Researcher: A tyrosine on one helix of endoribonuclease YbeY, from Pediococcus pentosaceus, marks the site modelled with this 68-residue minibinder.

The target sequence is: MDIQTFDHTKEENPKNLELITDILEFAGNYLHLDEETEISVTLMHNDEIHQINKEYRNVDRPTDVISFAINDADEDIIMDPEMAEEIPANIGDLMISVDKVAEQAEFLGHSYERELGFLCVHGFLHLNGYDHMEKEDQEKMFPLQKEIMNAYGLKR

The starting binder is: RRAEVDEPPLSGLTVLELLVRQRLRRRGTSSPRLARAIARRLRRMKVYVFSFQEAVGRVGEEQLAAWH

Modelled complex:
């Protein structure tokens, strides 16, 4: 995968930016995605993700991760072959609140790194068309997420 | 293949504008044709949100912890 990170907080540990890249590269290989598949991850504080959540859901509070998926299974979407050669394959973009990572890691008794990795893989699976709104979807997505997390090997 | 890019927080920009800018920056270009193509695809993007607090309300703390 071709992974870009943007740290809007300007305070995130470079080791954790490497973790994001490493775990998403692993997850992409686990799902057999093309090496050129693009994804971005933007780290932000609650204030910024709050504005985004308000814009897209009309929910006036922060959230943990927002996934902007561009791989749509809608059969009415037709890609121009010439345009496809100019636009690289891209599955979308993740936006993660570092404040929520820290809060949830503490609540669950996990490391910050474990929780960050969890949200990255969770958002990544959404970009690949997995969902968890229905129980049937939960029974597919969460076991796969756990399988990827265990195979990658993040410690608590 | 990985890159850290210095970028200001979202302020006065829409999410669409931010994402177009990020993709153009990855290409090292300001091509208006590519920008319009990217924007056209991004207008069809599907948005997923995960909230730990909302998940606790739906499935309970025990199940959510088991998923983590």
């Amino acid at each position: 995968m071709d992974i870009q990170t943007f740290d809007h907080t300007k305070e995130e540990n470079p080791k954790n930016l490497e973790l994001i890249t490493d775990i998403l590269e692993f997850a992409g290989n686990y799902l057999h995605l093309d090496e050129e598949t693009e994804i971005s991850v933007t780290l932000m504080h609650n204030d910024e993700i709050h504005q985004i959540n308000k814009e897209y859901r009309n929910v006036d509070r922060p959230t943990d991760v927002i996934s902007f998926a561009i791989n749509d299974a809608d059969e009415d979407i037709i890609m121009d072959p010439e345009m496809a050669e100019e636009i690289p394959a891209n599955i979308g973009d993740l936006m993660i609140s570092v404040d929520k990572v820290a809060e949830q890691a503490e609540f669950l008794g996990h490391s910050y790194e474990r929780e960050l990795g969890f949200l990255c893989v969770h958002g990544f699976l959404h970009l690949n068309g997995y969902d968890h709104m229905e129980k049937e979807d939960q029974e597919k997505m969460f076991p796969l997420q756990k399988e990827i997390m265990n195979a990658y090997g993040l410690k608590r | 293949r990985r890159a850290e890019v210095d970028e200001p927080p979202l302020s006065g920009l829409t999410v669409l504008e931010l994402l177009v800018r990020q993709r153009l920056r990855r290409r090292g270009t300001s091509s208006p044709r590519l920008a319009r193509a990217i924007a056209r695809r991004l207008r069809r993007m599907k948005v997923y949100v995960f909230s730990f607090q909302e998940a606790v309300g739906r499935v309970g703390e025990e199940q959510l912890a088991a998923w983590h």

Modeller: All structures and binding effects here come from computation, not measurement. Replacements are always in the binder, and the partners they touch belong to the target.

Researcher: What does E4H do? Glu4, on the binder's first strand, only grazes target Thr5.

Modeller: Computed binding goes up, making this the current lead. His4 hydrogen-bonds to Thr5 and rests against Leu17, so its ring probably suits this partly nonpolar spot better than a carboxylate.

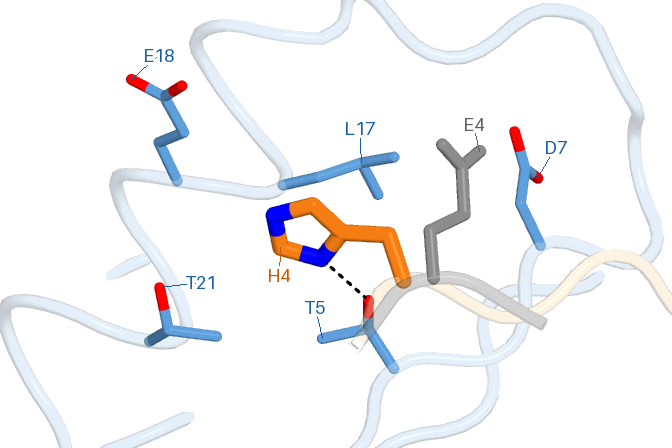
E4H near target Thr5, Leu17 and Glu18, with the old side chain gray, the new one orange and target residues blue. In every panel, a dashed line is a polar contact in that particular model; the text goes by what most predictions agree on, which may be fewer bonds.

Researcher: And R25W with A66W? Arg25 skims target Phe6, while Ala66's backbone hydrogen-bonds to Arg156.

Modeller: Predicted binding is essentially unchanged, so neither is kept. Trp25 lies against Gln4 and Phe6, and Trp66 against Lys146, but lost hydrogen bonds along the binder's first strand may offset those gains.

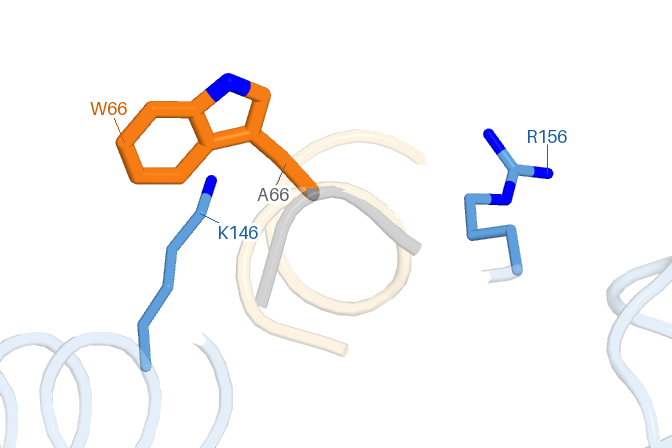
A66W with target Lys146 and Arg156.

Researcher: What about A3R? Ala3 pairs its backbone with target Ile3 and Thr5.

Modeller: It is predicted to be harmless, and the current lead stays. Arg3 keeps the pairing and touches Gln4, suggesting that the backbone matters most here.

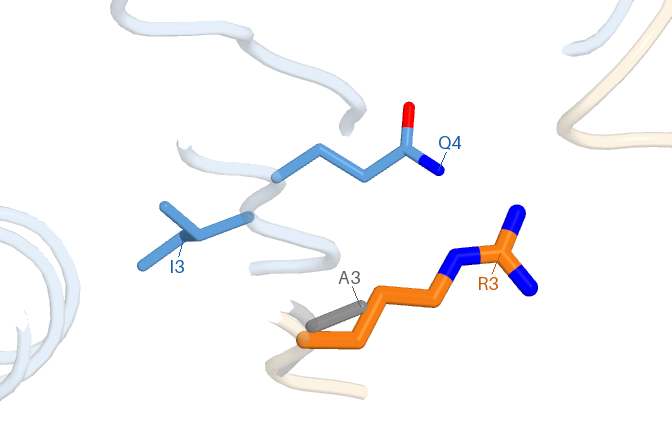
A3R beside target Ile3 and Gln4.

Researcher: Next come R27A and L42F. Arg27 forms a salt bridge with target Glu38, and Leu42 leans on Ile70.

Modeller: Computed binding goes down sharply, and both are dropped. Ala27 loses the bridge, while Phe42 still meets Ile70. Either the missing charge or the bulkier ring could be responsible.

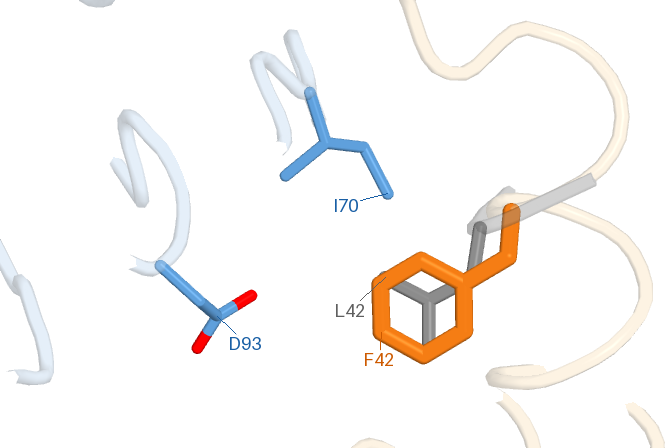
L42F with target Ile70 and Asp93.

Researcher: How do V15S and R44N fare? Val15, on the first helix, nestles against target Ile52, Tyr56 and Phe68. Arg44 brushes Asp74.

Modeller: This variant is predicted to bind far more weakly. Ser15 hydrogen-bonds to Glu55 and Tyr56 but leaves Phe68, and Asn44 has no lasting partner. A small hydroxyl probably covers that hydrophobic patch poorly, though the replacements aren't separated.

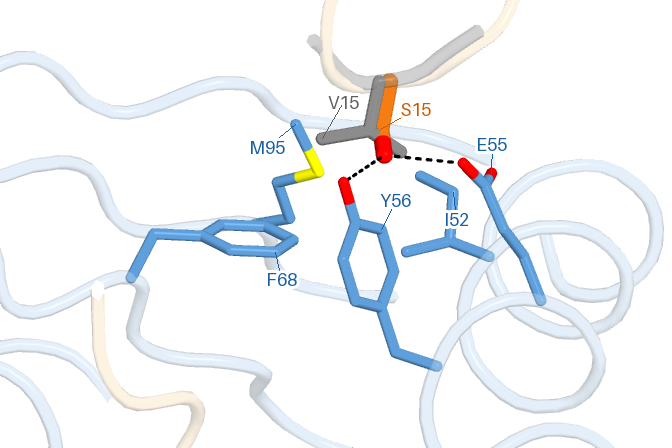
V15S among target Ile52, Glu55, Tyr56 and Phe68.

Researcher: Take R1G with A66G. Arg1 pairs with the backbone of target Met1 and Ile3 and touches Asp2. Ala66's backbone bonds to Arg156.

Modeller: Predicted binding holds about level, leaving the current lead in place. Gly1 still pairs with Ile3 and Gly66's backbone reaches Lys146, so neither original side chain seems essential.

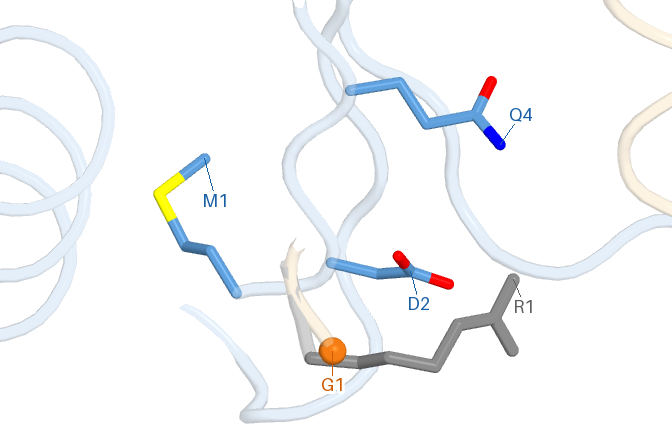
R1G near target Met1, Asp2 and Gln4.

Researcher: And H68Q? His68 touches target Leu108, His110 and Phe118, and hydrogen-bonds to Glu115 and, through its backbone, Arg114 and Arg156.

Modeller: Little change in affinity is expected, and histidine stays. Gln68 retains only Arg114 and Phe118, which suggests that the other contacts at this terminus add little.

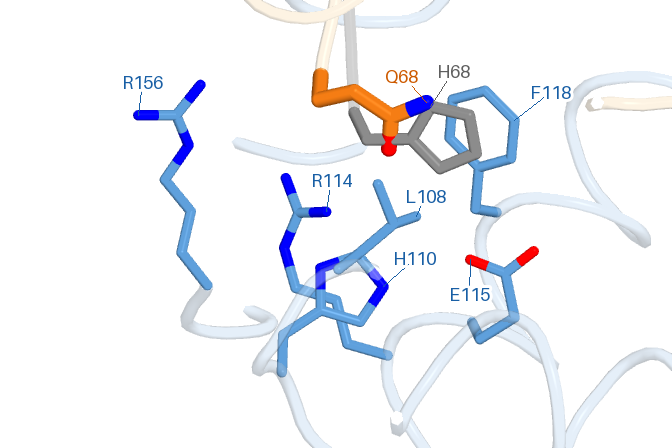
H68Q with target Leu108, Arg114, Glu115 and Phe118.

Researcher: What happens with E7I? Glu7, in the loop after the first strand, lies against target Phe6 and hydrogen-bonds to His8.

Modeller: That is expected to reduce affinity. Ile7 makes no stable contact, and binder Arg1 and Arg2 lose contacts too. The glutamate's hydrogen bond may help hold this segment in position.

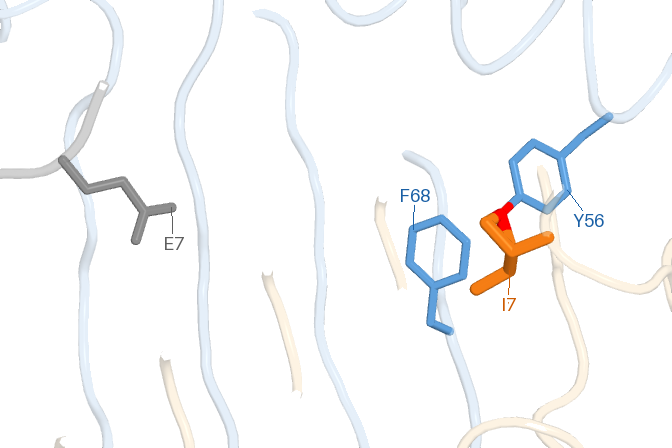
E7I, with the old binder laid onto the new pose and target Tyr56 and Phe68 drawn.

Researcher: Consider Q22R with F50Y. Gln22 touches target Phe6 and hydrogen-bonds to Thr42. Phe50, on the second strand, pairs with Asp64 and Val65 and sits against Phe118, Leu119 and His122.

Modeller: Predicted binding is improved, and both join the current lead. Arg22 adds a hydrogen bond to Ser40, while Tyr50 keeps the pairing and most of the packing. Arginine's longer reach may help, but neither replacement can be credited alone.

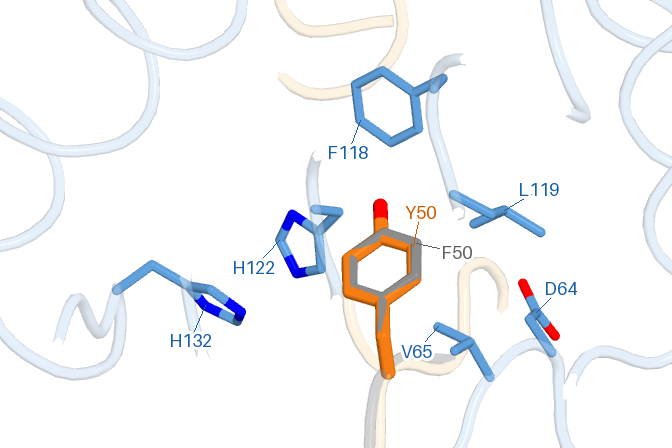
F50Y among target Phe118, Leu119, His122 and His132.

Researcher: What of P8D and F52L? Pro8's backbone bonds to target His8, and Phe52, on the third helix, contacts Gln104, Phe107 and Leu108.

Modeller: Together they are predicted to be harmful. Asp8 touches Phe6 and bonds to His8, while Leu52 no longer reaches Leu108. Less hydrophobic coverage or a loop loosened by losing proline could explain it.

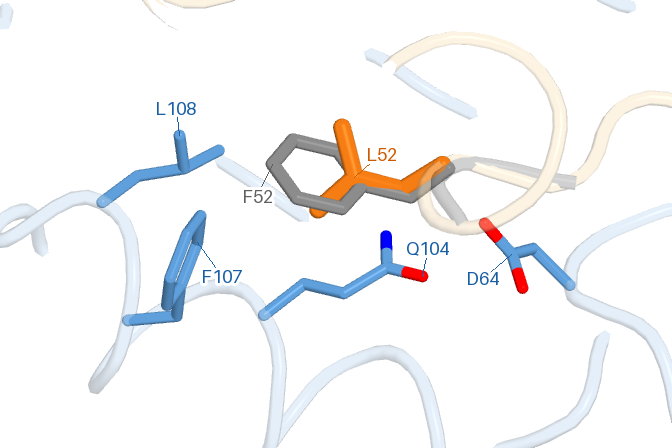
F52L with target Gln104, Phe107 and Leu108.

Researcher: Another trial combines S11G and E61L. Ser11 has no regular partner, and Glu61, on the fourth helix, lies against target Phe107.

Modeller: The pair is expected to enhance affinity and is carried forward. Gly11's backbone bonds to Gln51, and Leu61 stays on Phe107. Glycine may let the loop adjust, and leucine plausibly suits an aromatic neighbour better than a charge does.

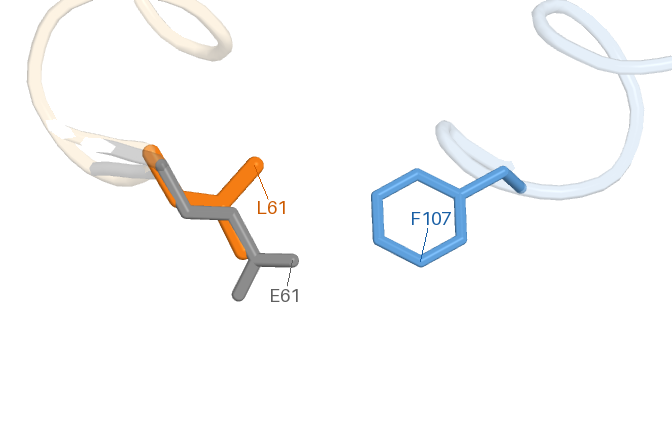
E61L beside target Phe107.

Researcher: How about E7M with R44N? Glu7 now contacts target Phe6, His8 and Lys10, while Arg44 just reaches Asn71 and Asp74.

Modeller: Computed binding goes down. Neither new residue holds a contact, and the first strand again loses some pairing. The resemblance to E7I points toward the missing glutamate, although Asn44 may contribute.

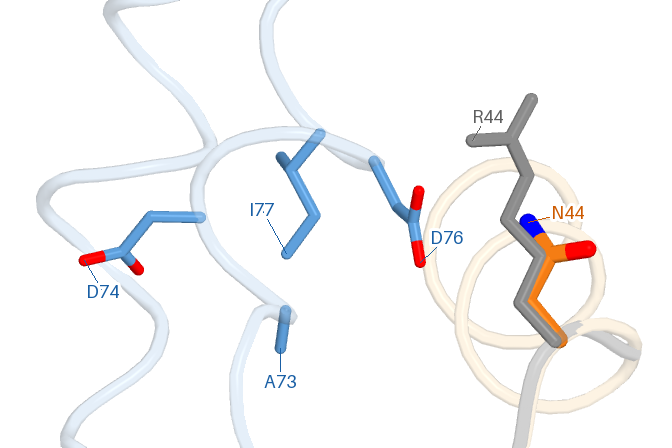
R44N near target Asp74, Asp76 and Ile77.

Researcher: And V15H with R40Y? Val15 occupies the patch of target Ile52, Tyr56 and Phe68, while Arg40 has no consistent partner.

Modeller: Predicted binding is greatly reduced. His15 keeps those neighbours and adds Met95, and Tyr40 meets Ile77, but binder residues 7 to 9 lose contacts. As with serine, a polar group may be poorly tolerated at position 15.

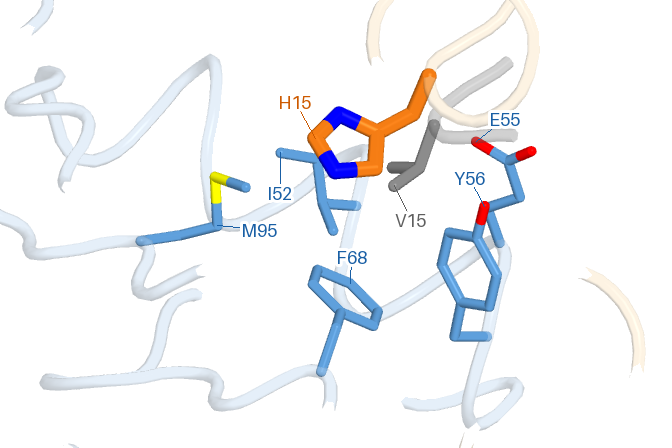
V15H among target Ile52, Tyr56, Phe68 and Met95.

Researcher: What do R2M and L10E do? Arg2 forms salt bridges with target Glu18, Asp22 and Glu25, and Leu10 rests on Glu48 and Ile52.

Modeller: The design is predicted to bind more weakly. Met2 only skims Ile3 and Gln4, and Glu10 disengages. Methionine cannot pair with the acidic cluster, and Glu48 may repel Glu10, so either could account for it.

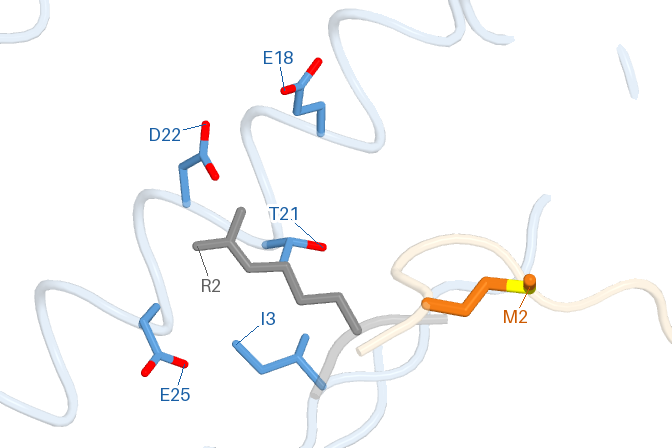
R2M with target Glu18, Asp22 and Glu25.

Researcher: Then V5L with S51R? Val5 pairs with target Thr5 and touches Gln4 and Phe6. Ser51 lightly contacts Thr63 and Asp64.

Modeller: Computed binding hardly moves, so neither is adopted. Leu5 reproduces valine's contacts. Arg51 lies against target Arg61, where like charges may cancel any packing benefit.

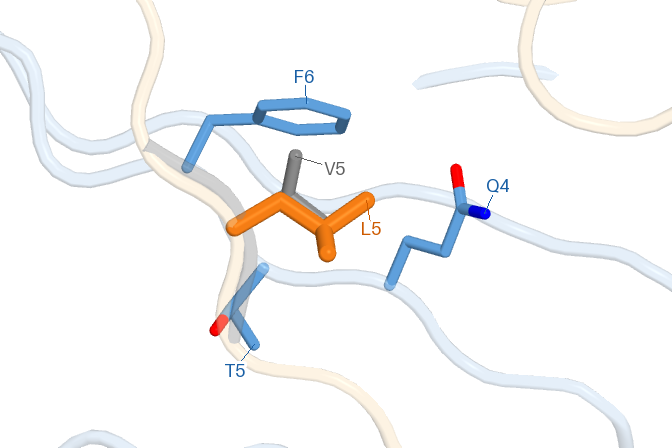
V5L beside target Gln4, Thr5 and Phe6.

Researcher: And V5M with L64A? Val5 has those same partners, and Leu64 has no sustained target contact.

Modeller: This variant is predicted to bind more tightly and becomes the current lead. Met5 keeps valine's partners and Ala64 gains none, so the contacts don't explain the gain.

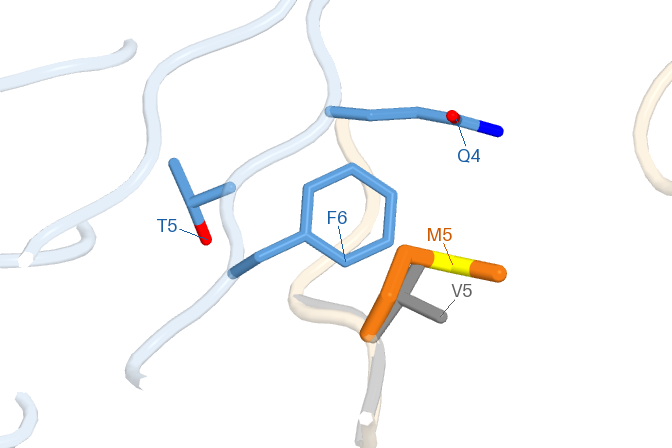
V5M beside target Gln4, Thr5 and Phe6.

Researcher: What about R22M and W67I? Arg22 touches target Phe6 and bonds to Ser40 and Thr42, while Trp67 lies on Gln138 and Phe142.

Modeller: Predicted binding is reduced. Met22 retains only Phe6, while Ile67 touches Phe118 and Phe142 and bonds through its backbone to Gln145. The cost may lie in losing arginine's hydrogen bonds, tryptophan's broad ring, or both.

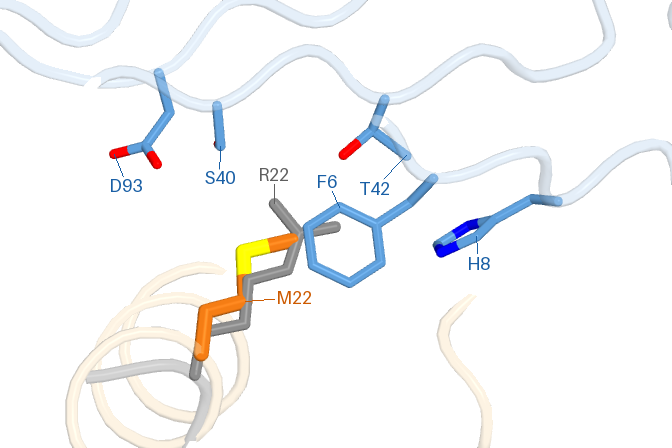
R22M with target Phe6, Ser40 and Thr42.

Researcher: How does L42F fare alongside M45R? Leu42 contacts target Ile70, and Met45 sits against Tyr56 and Phe68.

Modeller: They are expected to reduce affinity severely. Phe42 shifts to Ala73. Arg45 leaves Tyr56, bridges to Asp93 and bonds to the backbone of Phe68 and Ala69. Charge beside that hydrophobic patch may be costly, but L42F also appears in the earlier large drop, so both are suspect.

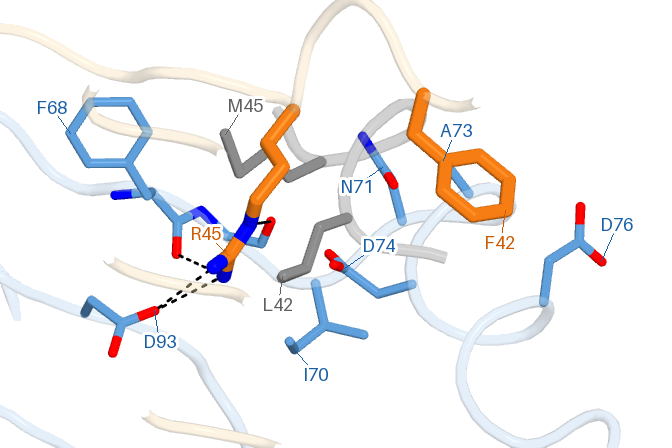
M45R and L42F near target Phe68, Ile70, Ala73 and Asp93.

Researcher: And L19S with R27M? Leu19 touches target Asp93, and Arg27 bridges to Glu38.

Modeller: Computed binding goes down, and the current lead stands. Ser19 hydrogen-bonds to Asp93, and Met27 moves to Glu86 and Pro88. Both trials that remove Arg27 lose ground, hinting that its salt bridge matters, though neither isolates it.

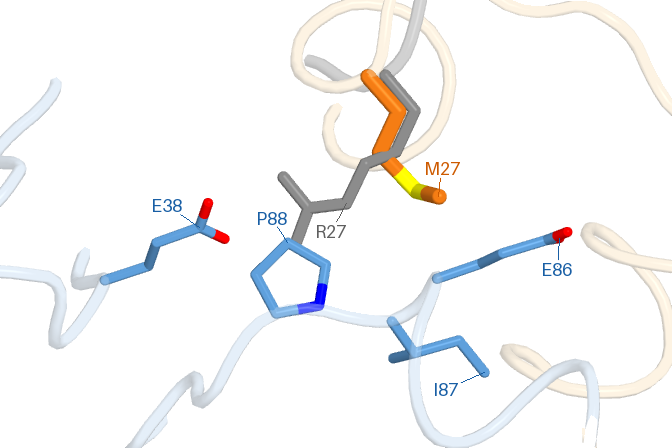
R27M with target Glu38, Glu86 and Pro88.

Researcher: Which design ranks highest overall?

Modeller: The one carrying E4H, V5M, S11G, Q22R, F50Y, E61L and L64A, which is predicted to bind far more tightly than the start.

Its sequence is: RRAHMDEPPLGGLTVLELLVRRRLRRRGTSSPRLARAIARRLRRMKVYVYSFQEAVGRVGLEQAAAWH

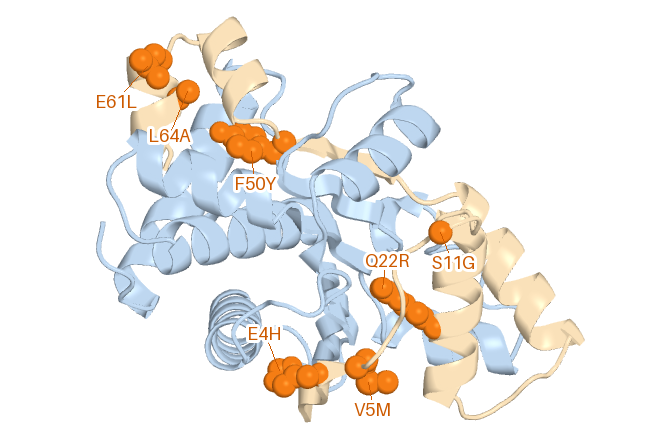
The whole final complex, with the target pale blue, the binder pale orange and side chains that differ from the start as orange spheres.

Researcher: So what does this target want from a binder?

Modeller: The predictions favor two binder strands paired with the target's backbone, supported by nonpolar packing. That means compact Val15 and flexible Met45 on target Tyr56 and Phe68, Leu10 on Ile52, and Leu42 on Ile70. Farther along, they favor an aromatic ring at binder position 50, Phe52 and Leu61 around target Phe107, and Trp67 on Phe142.

Among polar residues, they favor His4 by target Thr5, Glu7 by His8, Arg22 by Ser40 and Thr42, and Arg2 and Arg27 facing acidic side chains. Only His4 and Glu7 are supported by single replacements, so the other preferences are less certain. Binder positions 1, 3, 66 and 68 appear tolerant.

The changes to avoid, on these predictions, are polar or charged groups at binder positions 10, 15 and 45, phenylalanine at 42, and nonpolar replacements at 2, 7, 22 and 27.